Client: The target is a TenA family transcriptional regulator from the Bacteroidota/Chlorobiota group, possibly just one domain of it.

Its sequence is: MNNEQLAINNKKKQVLVNNLSYSRRKYQMMTNAQLTKELDRILEEKSILKHPFYQKWNEGKLTIGELQEYAKQYYHFVKHFPMFVSSVHSNCMDTETRKMLVENIADEDGYKTGISDHPTLWMNFANSLGVSVEEAENVEVADKVNKSIKGFYDLCRNEDYRVGLAALFGYEKQIPEVSQVKIDGLKKFYNIDSEKALEFFAVHHEADIYHSKAELDAIMAACKTEEDQKNVMDAASKSAGLYWQILDGVYVN

The starting design, an 86-residue minibinder, is: SVERLLARAEALQKEVDELMSDDDDDDSDDSSDRKSTKLFILRVMLRAVQRRIKEAKDDGDDDSVARLKRIERILRRLIDRIERRL

Predicted structure:
Amino acid sequence: MNNEQLAINNKKKQVLVNNLSYSRRKYQMMTNAQLTKELDRILEEKSILKHPFYQKWNEGKLTIGELQEYAKQYYHFVKHFPMFVSSVHSNCMDTETRKMLVENIADEDGYKTGISDHPTLWMNFANSLGVSVEEAENVEVADKVNKSIKGFYDLCRNEDYRVGLAALFGYEKQIPEVSQVKIDGLKKFYNIDSEKALEFFAVHHEADIYHSKAELDAIMAACKTEEDQKNVMDAASKSAGLYWQILDGVYVN
Amino acid sequence: SVERLLARAEALQKEVDELMSDDDDDDSDDSSDRKSTKLFILRVMLRAVQRRIKEAKDDGDDDSVARLKRIERILRRLIDRIERRL
């Protein structure tokens, strides 16, 4: 075989290798590491911390009235979150994943955790702003907030449990960093630093580290096809968008 | 679960190690803020663990008490480390 024939054969081998590589990407599942990287990219692209609400937060320019409205509106999302977890649990035939969801529900409801239920913790924060339980309960819930609550129920209740897991993950993965930003900003700009006022954020900083880790592990174990992985990525993307929509409802400008 | 809490407490040891190592590079206000926030979170966790210990004692669950007390000791040591630097 002469040098020209060898070069042709090497080029044919490289084209074949490139075609197999392309075919593998098109018809093959991502590895767990690749899926995790894609989920991280999606959540970074749609990070709630890029929302105009958080731009003003970081400058200390949200008024007390804007914070009070945020506290009243977000209370209604906080009240529903345990039922999002419960909805995913109700769709989940995998015993190990379902037991993990029971632990997450117990955290949300404060059942034998040494910590109050999360709506009570939120109201302690709201009280520090001068918002009563009655004011929060009786607020006219913004249309976009209601739509986001409905959107989370759609993902958690009306879809396959793996879609529901991804919806929970898309929200909870963001919460540790958001909780840090909340604690820092409340202390720095609003002179709110009591344990009772900030406990919600401290609890969620810690709880949602292991909630999101457990949800990701369950997702990776449960995805059996490329389509499963695509549905999970789409659900995480949509839940991040629903989280944005809550703040769109609270912060008009 | 107690297993989740123990794993988290051990991860917090590494986070506090990094926080204290970064402090050696001198950034007084931001470093003090990060220490103050970590200390606050650790104290919330410690109180939650202490309430769970009381519940486990009331239930006669000696295995849970022993495991929770290990977590309590880890959290107390981390709190002490940060407090000595503030």

Where does it sit?

Consultant: On a largely helical site that mixes acidic target residues, such as E103, E195 and E206, with nonpolar ones, such as I183, L198 and A202, beside a loop running through K112 to I115. The binder faces it with its first two helices. All the structures and binding effects we discuss are computed, not measured.

Client: The first step mutates the binder from E to Q at position 10. How does that variant bind compared with the start?

Consultant: It is predicted to bind about as well. Neither side chain makes a lasting contact with the target from this spot in helix 1, which may be why removing the charge matters little. The start remains the running best.

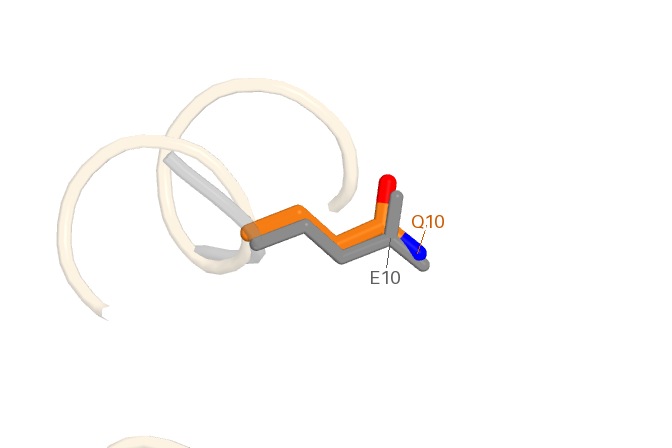
E to Q at position 10, with the old side chain gray and the new one orange; target residues, blue in close-ups, are too distant to appear here. Throughout, dashed lines are the polar contacts of just the one model drawn; a bond that most other predictions lack is treated as absent in the text.

Client: Is binding preserved, improved or reduced following K to R at position 69?

Consultant: Preserved, by prediction. One positive residue replaces another in helix 3, and neither engages the target. The mutation is not kept.

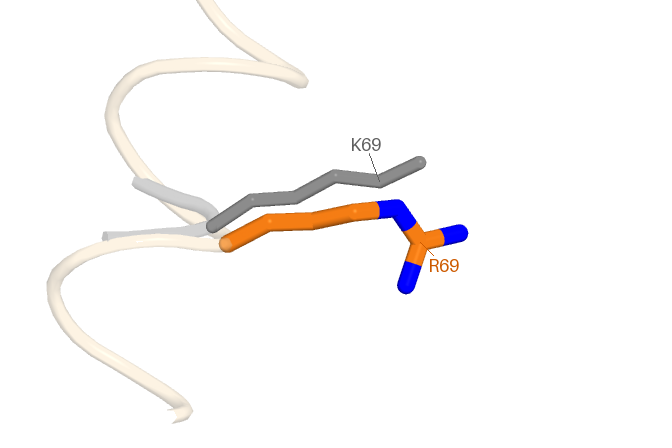
K to R at position 69, with no target residue near enough to draw.

Client: Is the interaction likely to be reinforced by R to N at position 8?

Consultant: No, it is predicted to be undermined. R8 in helix 1 forms a salt bridge with the target's E206. Asparagine still touches E206 but has no charge to pair with it, a plausible cause of the decline, though contacts also shift elsewhere. R8 stays.

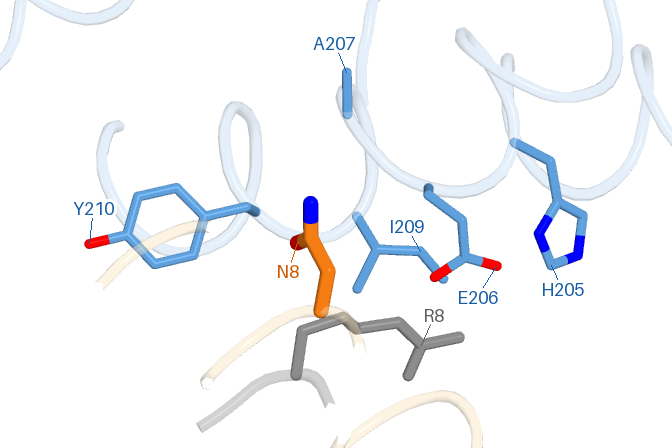
R to N at position 8, with target residues including E206, I209 and Y210.

Client: Is binding lost with R to S at position 51?

Consultant: Predicted binding does decline. From helix 2, R51 lies against the target's G114 and hydrogen-bonds to its backbone. Serine only grazes G114 and seems too short to hold that loop, so arginine is retained.

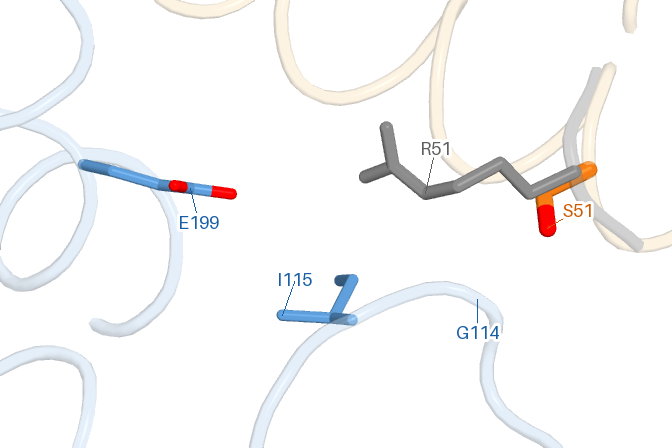
R to S at position 51, with target residues G114, I115 and E199.

Client: What happens to affinity when R to D at position 52 is introduced?

Consultant: Predicted affinity falls sharply. R52 in helix 2 rests against the target's T113, whereas the variant cannot be placed reliably, so its contacts are unknown. A short, negative side chain may be a poor match for so acidic a site. The mutation is dropped.

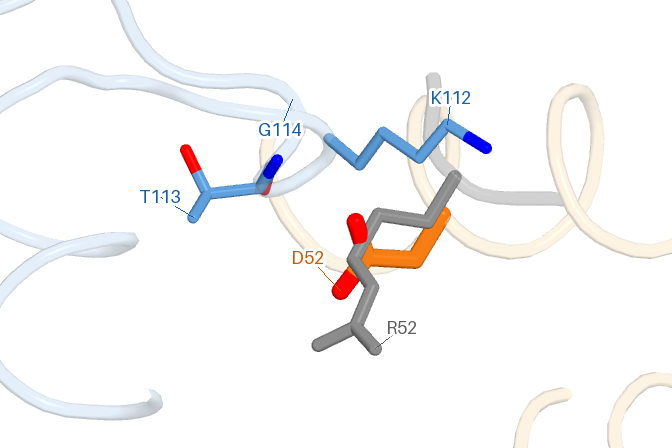
R to D at position 52, with target residues K112, T113 and G114.

Client: What do I to Y at position 41 and A to L at position 48 together do to the strength of the complex?

Consultant: They weaken it greatly in the prediction. In helix 2, I41 nestles among the target's I183, A202, H205 and E206, and A48 meets I115. The variant has no dependable placement. Both replacements are bulkier, so crowding is plausible, but neither can be singled out, and neither is kept.

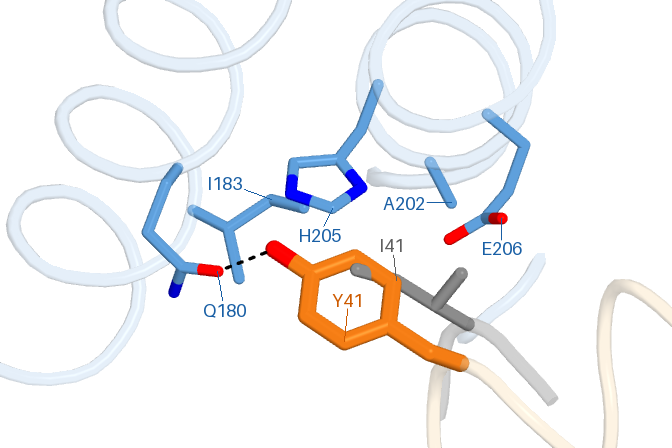
I to Y at position 41, with target residues including I183, A202, H205 and E206.

Client: How does a variant with E to M at position 55 and D to A at position 80 compare with the running best?

Consultant: It is predicted to bind more tightly. E55 in helix 2 hardly reaches the target's K112, while methionine settles against it, perhaps using the lysine's nonpolar stem. Position 80 in helix 3 has no stable contact before or after. Each mutation also removes a negative charge, which could help near an acidic site, so the credit cannot be divided. Both enter the new running best.

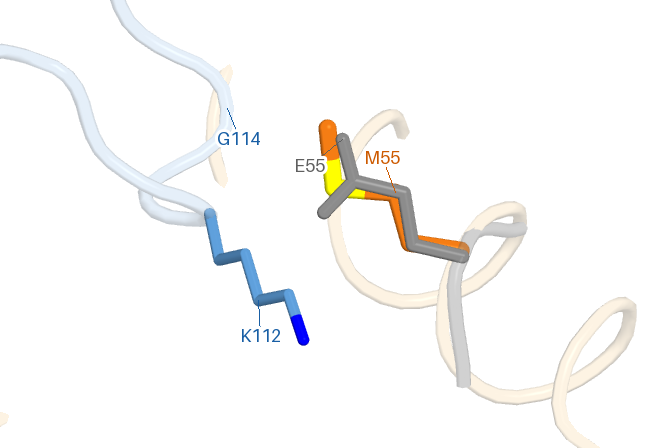
E to M at position 55, with target residues K112 and G114.

Client: Following F to Y at position 40, is binding preserved, improved or reduced?

Consultant: Preserved in the prediction, but with the binder sitting differently. F40 in helix 2 contacts the target's I183, E195, L198 and A202; tyrosine instead meets D107, T113, I115 and V203. Its hydroxyl may be unwelcome in the original, largely nonpolar patch. A similar outcome can thus hide a different interface. F40 stays.

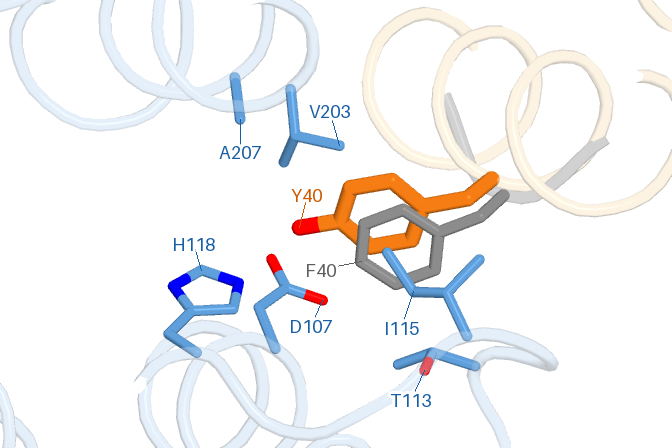
F to Y at position 40, with the old binder laid onto the new pose and target residues including D107, T113, I115 and V203.

Client: Are K to R at position 35 and F to V at position 40 likely to reinforce the interaction?

Consultant: No, they are expected to undermine it severely, and no trustworthy arrangement emerges. K35 in helix 2 has no regular partner on the target, while F40 covers the patch around I183 and L198. Valine may be too small to do that, although this step does not separate the mutations. Both are discarded.

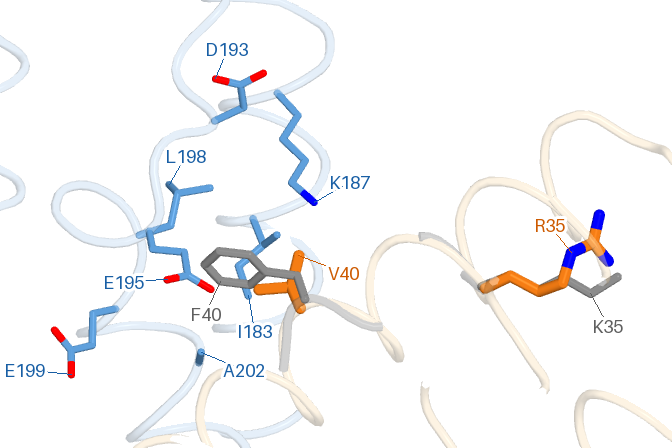
F to V at position 40 and K to R at position 35, laid onto the earlier design's pose, with target residues including I183, E195, L198 and A202.

Client: Is binding lost with I to S at position 41 and A to Y at position 48?

Consultant: Yes, modelled binding declines steeply. Serine gives up isoleucine's contacts with the target's I183 and A202 and only brushes H205 and E206. Tyrosine fails to keep alanine's contact with I115. The binder shifts, and its R4 lets go of the target's E103 and N104. A gap at 41, excess bulk at 48, or both could be responsible. Neither is carried forward.

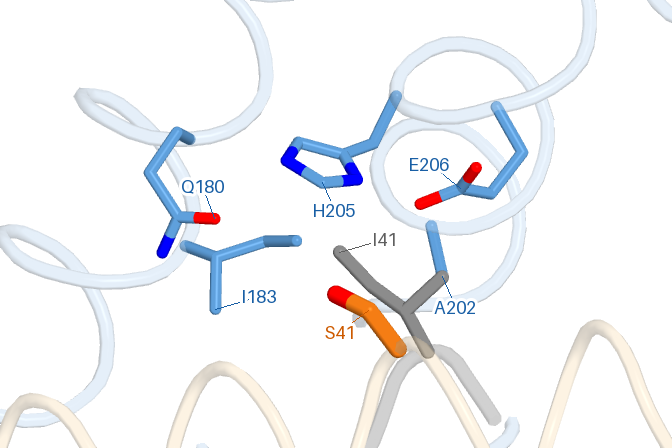
I to S at position 41, with target residues including I183, A202, H205 and E206.

Client: What happens to affinity with M to I at position 55?

Consultant: Computed affinity rises. Isoleucine lies against the target's K112 as methionine does, and salt bridges appear from the binder's D59 to K112 and from its R4 to D107, though R4 loses some packing with E103. The stiffer, branched side chain may help position the lysine. This becomes the running best.

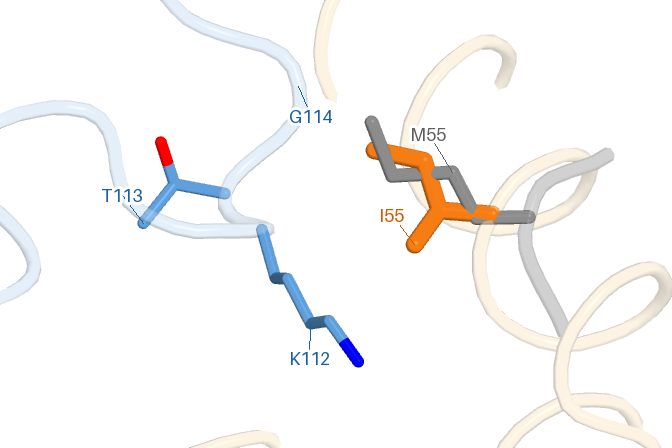
M to I at position 55, with target residues K112, T113 and G114.

Client: What do L to F at position 5 and A to N at position 11 do to the strength of the complex?

Consultant: They are predicted to weaken it. In helix 1, L5 leans on the target's Y210, whereas phenylalanine meets T113. A11 has no lasting contact, but asparagine hydrogen-bonds to E206 and touches I209. Meanwhile the binder's R8 loses E206, I209 and Y210. The new contacts, including some at the binder's S1 and R4, apparently fail to compensate. The pair is set aside.

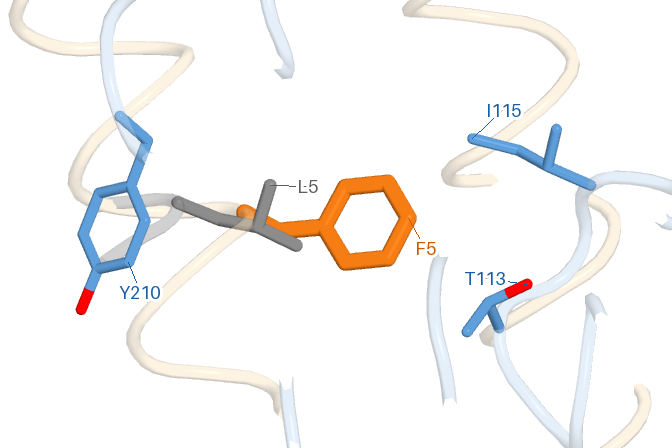
L to F at position 5, with target residues T113, I115 and Y210.

Client: How does the variant with R to H at position 34 bind compared with the running best?

Consultant: Much the same, as modelled. R34 in helix 2 has no settled contact, and histidine merely skims the target's Q180. The running best is unchanged.

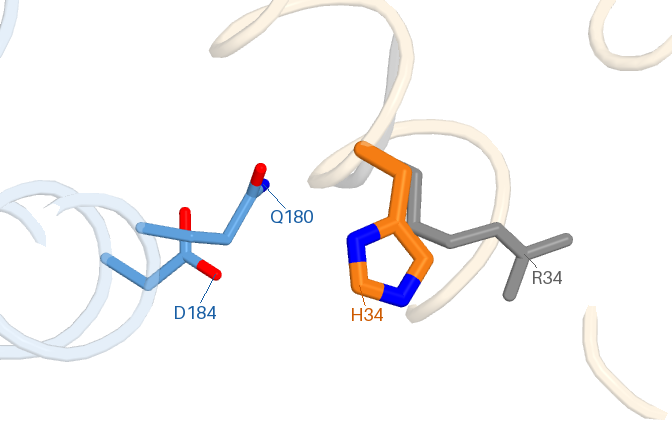
R to H at position 34, with target residues Q180 and D184.

Client: Is binding preserved, improved or reduced after D to I at position 33 and Q to R at position 50?

Consultant: It is predicted to be preserved. Both are in helix 2. Isoleucine makes fuller contact with the target's D184 than aspartate does, while position 50 stays unengaged. The added contact brings no evident benefit, and neither mutation is adopted.

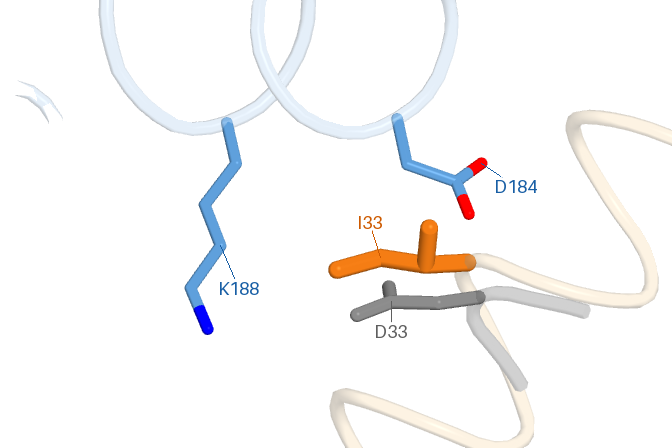
D to I at position 33, with target residues D184 and K188.

Client: Is the interaction likely to be reinforced by A to N at position 11 alone?

Consultant: No, the prediction leaves it as is, and A11 stays. Here asparagine, like alanine, has no persistent contact. That suggests the earlier decline depends on phenylalanine at position 5, alone or in combination with asparagine.

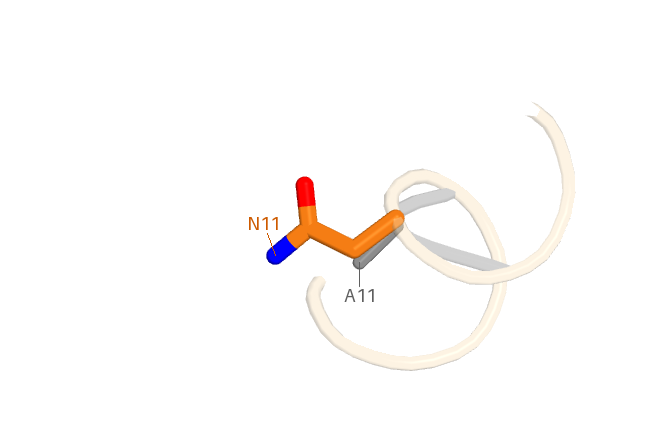
A to N at position 11, with no target residue close enough to show.

Client: Is binding lost with E to V at position 15 and R to K at position 52?

Consultant: It is expected to decline. Position 15 in helix 1 holds no contact either way. Lysine keeps arginine's contact with the target's T113 and adds a hydrogen bond to the K112 backbone. Among other shifts, however, the binder's R4 loses D107, R8 loses Y210 and F40 loses I183. Those losses may outweigh the gains, but which mutation causes them is unclear. Both are dropped.

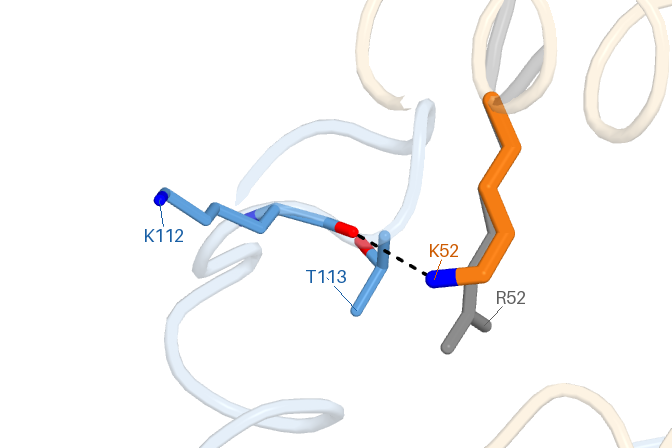
R to K at position 52, with target residues K112 and T113.

Client: What happens to affinity with R to E at position 8 and T to A at position 37?

Consultant: Predicted affinity falls a long way, leaving no reliable placement. Glutamate puts a negative charge where R8 pairs with the target's E206. Alanine removes the hydroxyl of T37 in helix 2, which hydrogen-bonds to D184 and sits against I183. Either could hurt, and neither is kept.

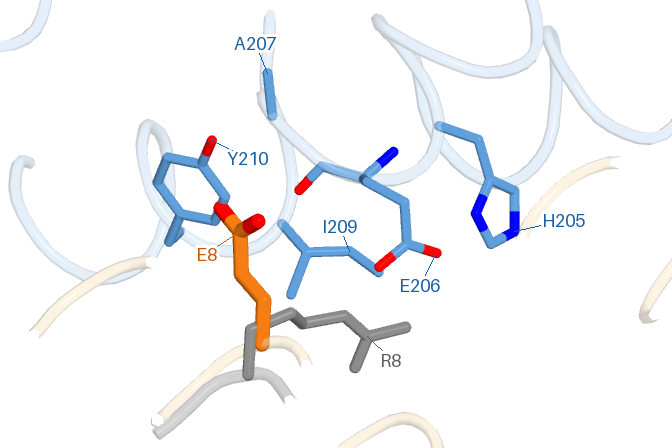
R to E at position 8, laid onto the earlier design's pose, with target residues including E206, I209 and Y210.

Client: What do D to I at position 33 and R to A at position 84 do to the strength of the complex?

Consultant: Nothing notable is predicted. Isoleucine again turns a glancing contact with the target's D184 into a fuller one, and position 84 in helix 3 has no steady partner with either residue. The running best stands.

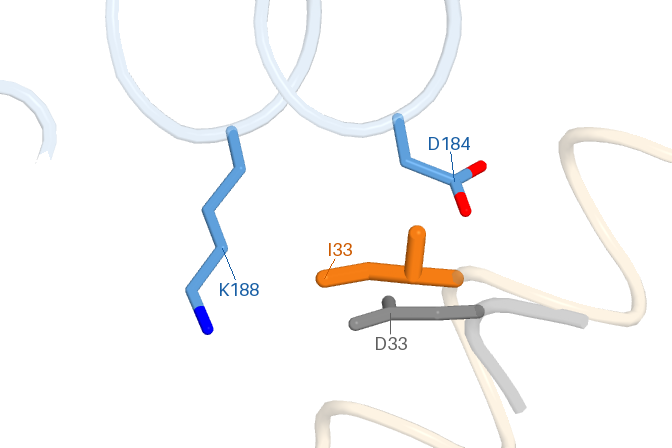
D to I at position 33, shown beside the target's D184 and K188.

Client: Which design comes out best overall?

Consultant: The one carrying E to I at position 55, reached through methionine, and D to A at position 80. It is predicted to bind far better than the start, with a confidently modelled interface.

Its sequence is: SVERLLARAEALQKEVDELMSDDDDDDSDDSSDRKSTKLFILRVMLRAVQRRIKIAKDDGDDDSVARLKRIERILRRLIARIERRL

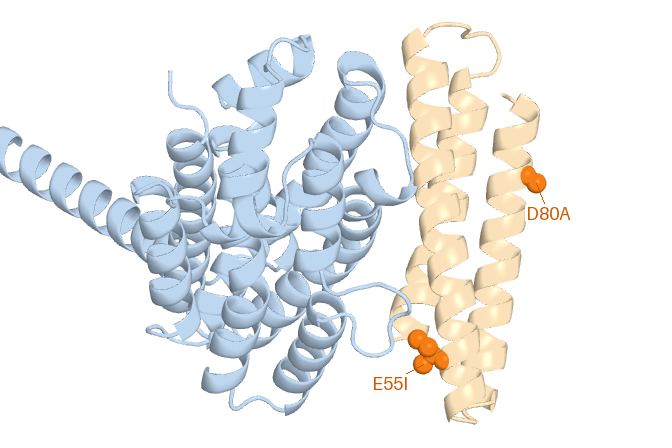
The whole final complex, with the target pale blue, the binder pale orange and the side chains that differ from the start as orange spheres.

Client: So what does this target want from a binder?

Consultant: The predictions favor a nonpolar center flanked by arginines. The binder's F40, I41 and V44 cover the target's surface around I183 and A202, small A48 meets I115, and T37 offers a hydroxyl to D184. Around them, the binder's R4 pairs with E103 and D107, R8 with E206, R47 with E195 and R51 with E199, while L5 rests on Y210. Along the target's loop, the predictions favor arginines at 51 and 52, and isoleucine at 55 against K112, with the binder's D59 supplying a salt bridge. Several of these roles rest on contacts or paired mutations only.

They disfavor short polar or acidic replacements for the arginines at 8, 51 and 52. Variants that resize 41 and 48 together, or include valine at 40 or phenylalanine at 5, also fare worse. The mutations tried at 10, 33, 34, 50, 69 and 84, and at 11 alone, leave predicted binding about where it is.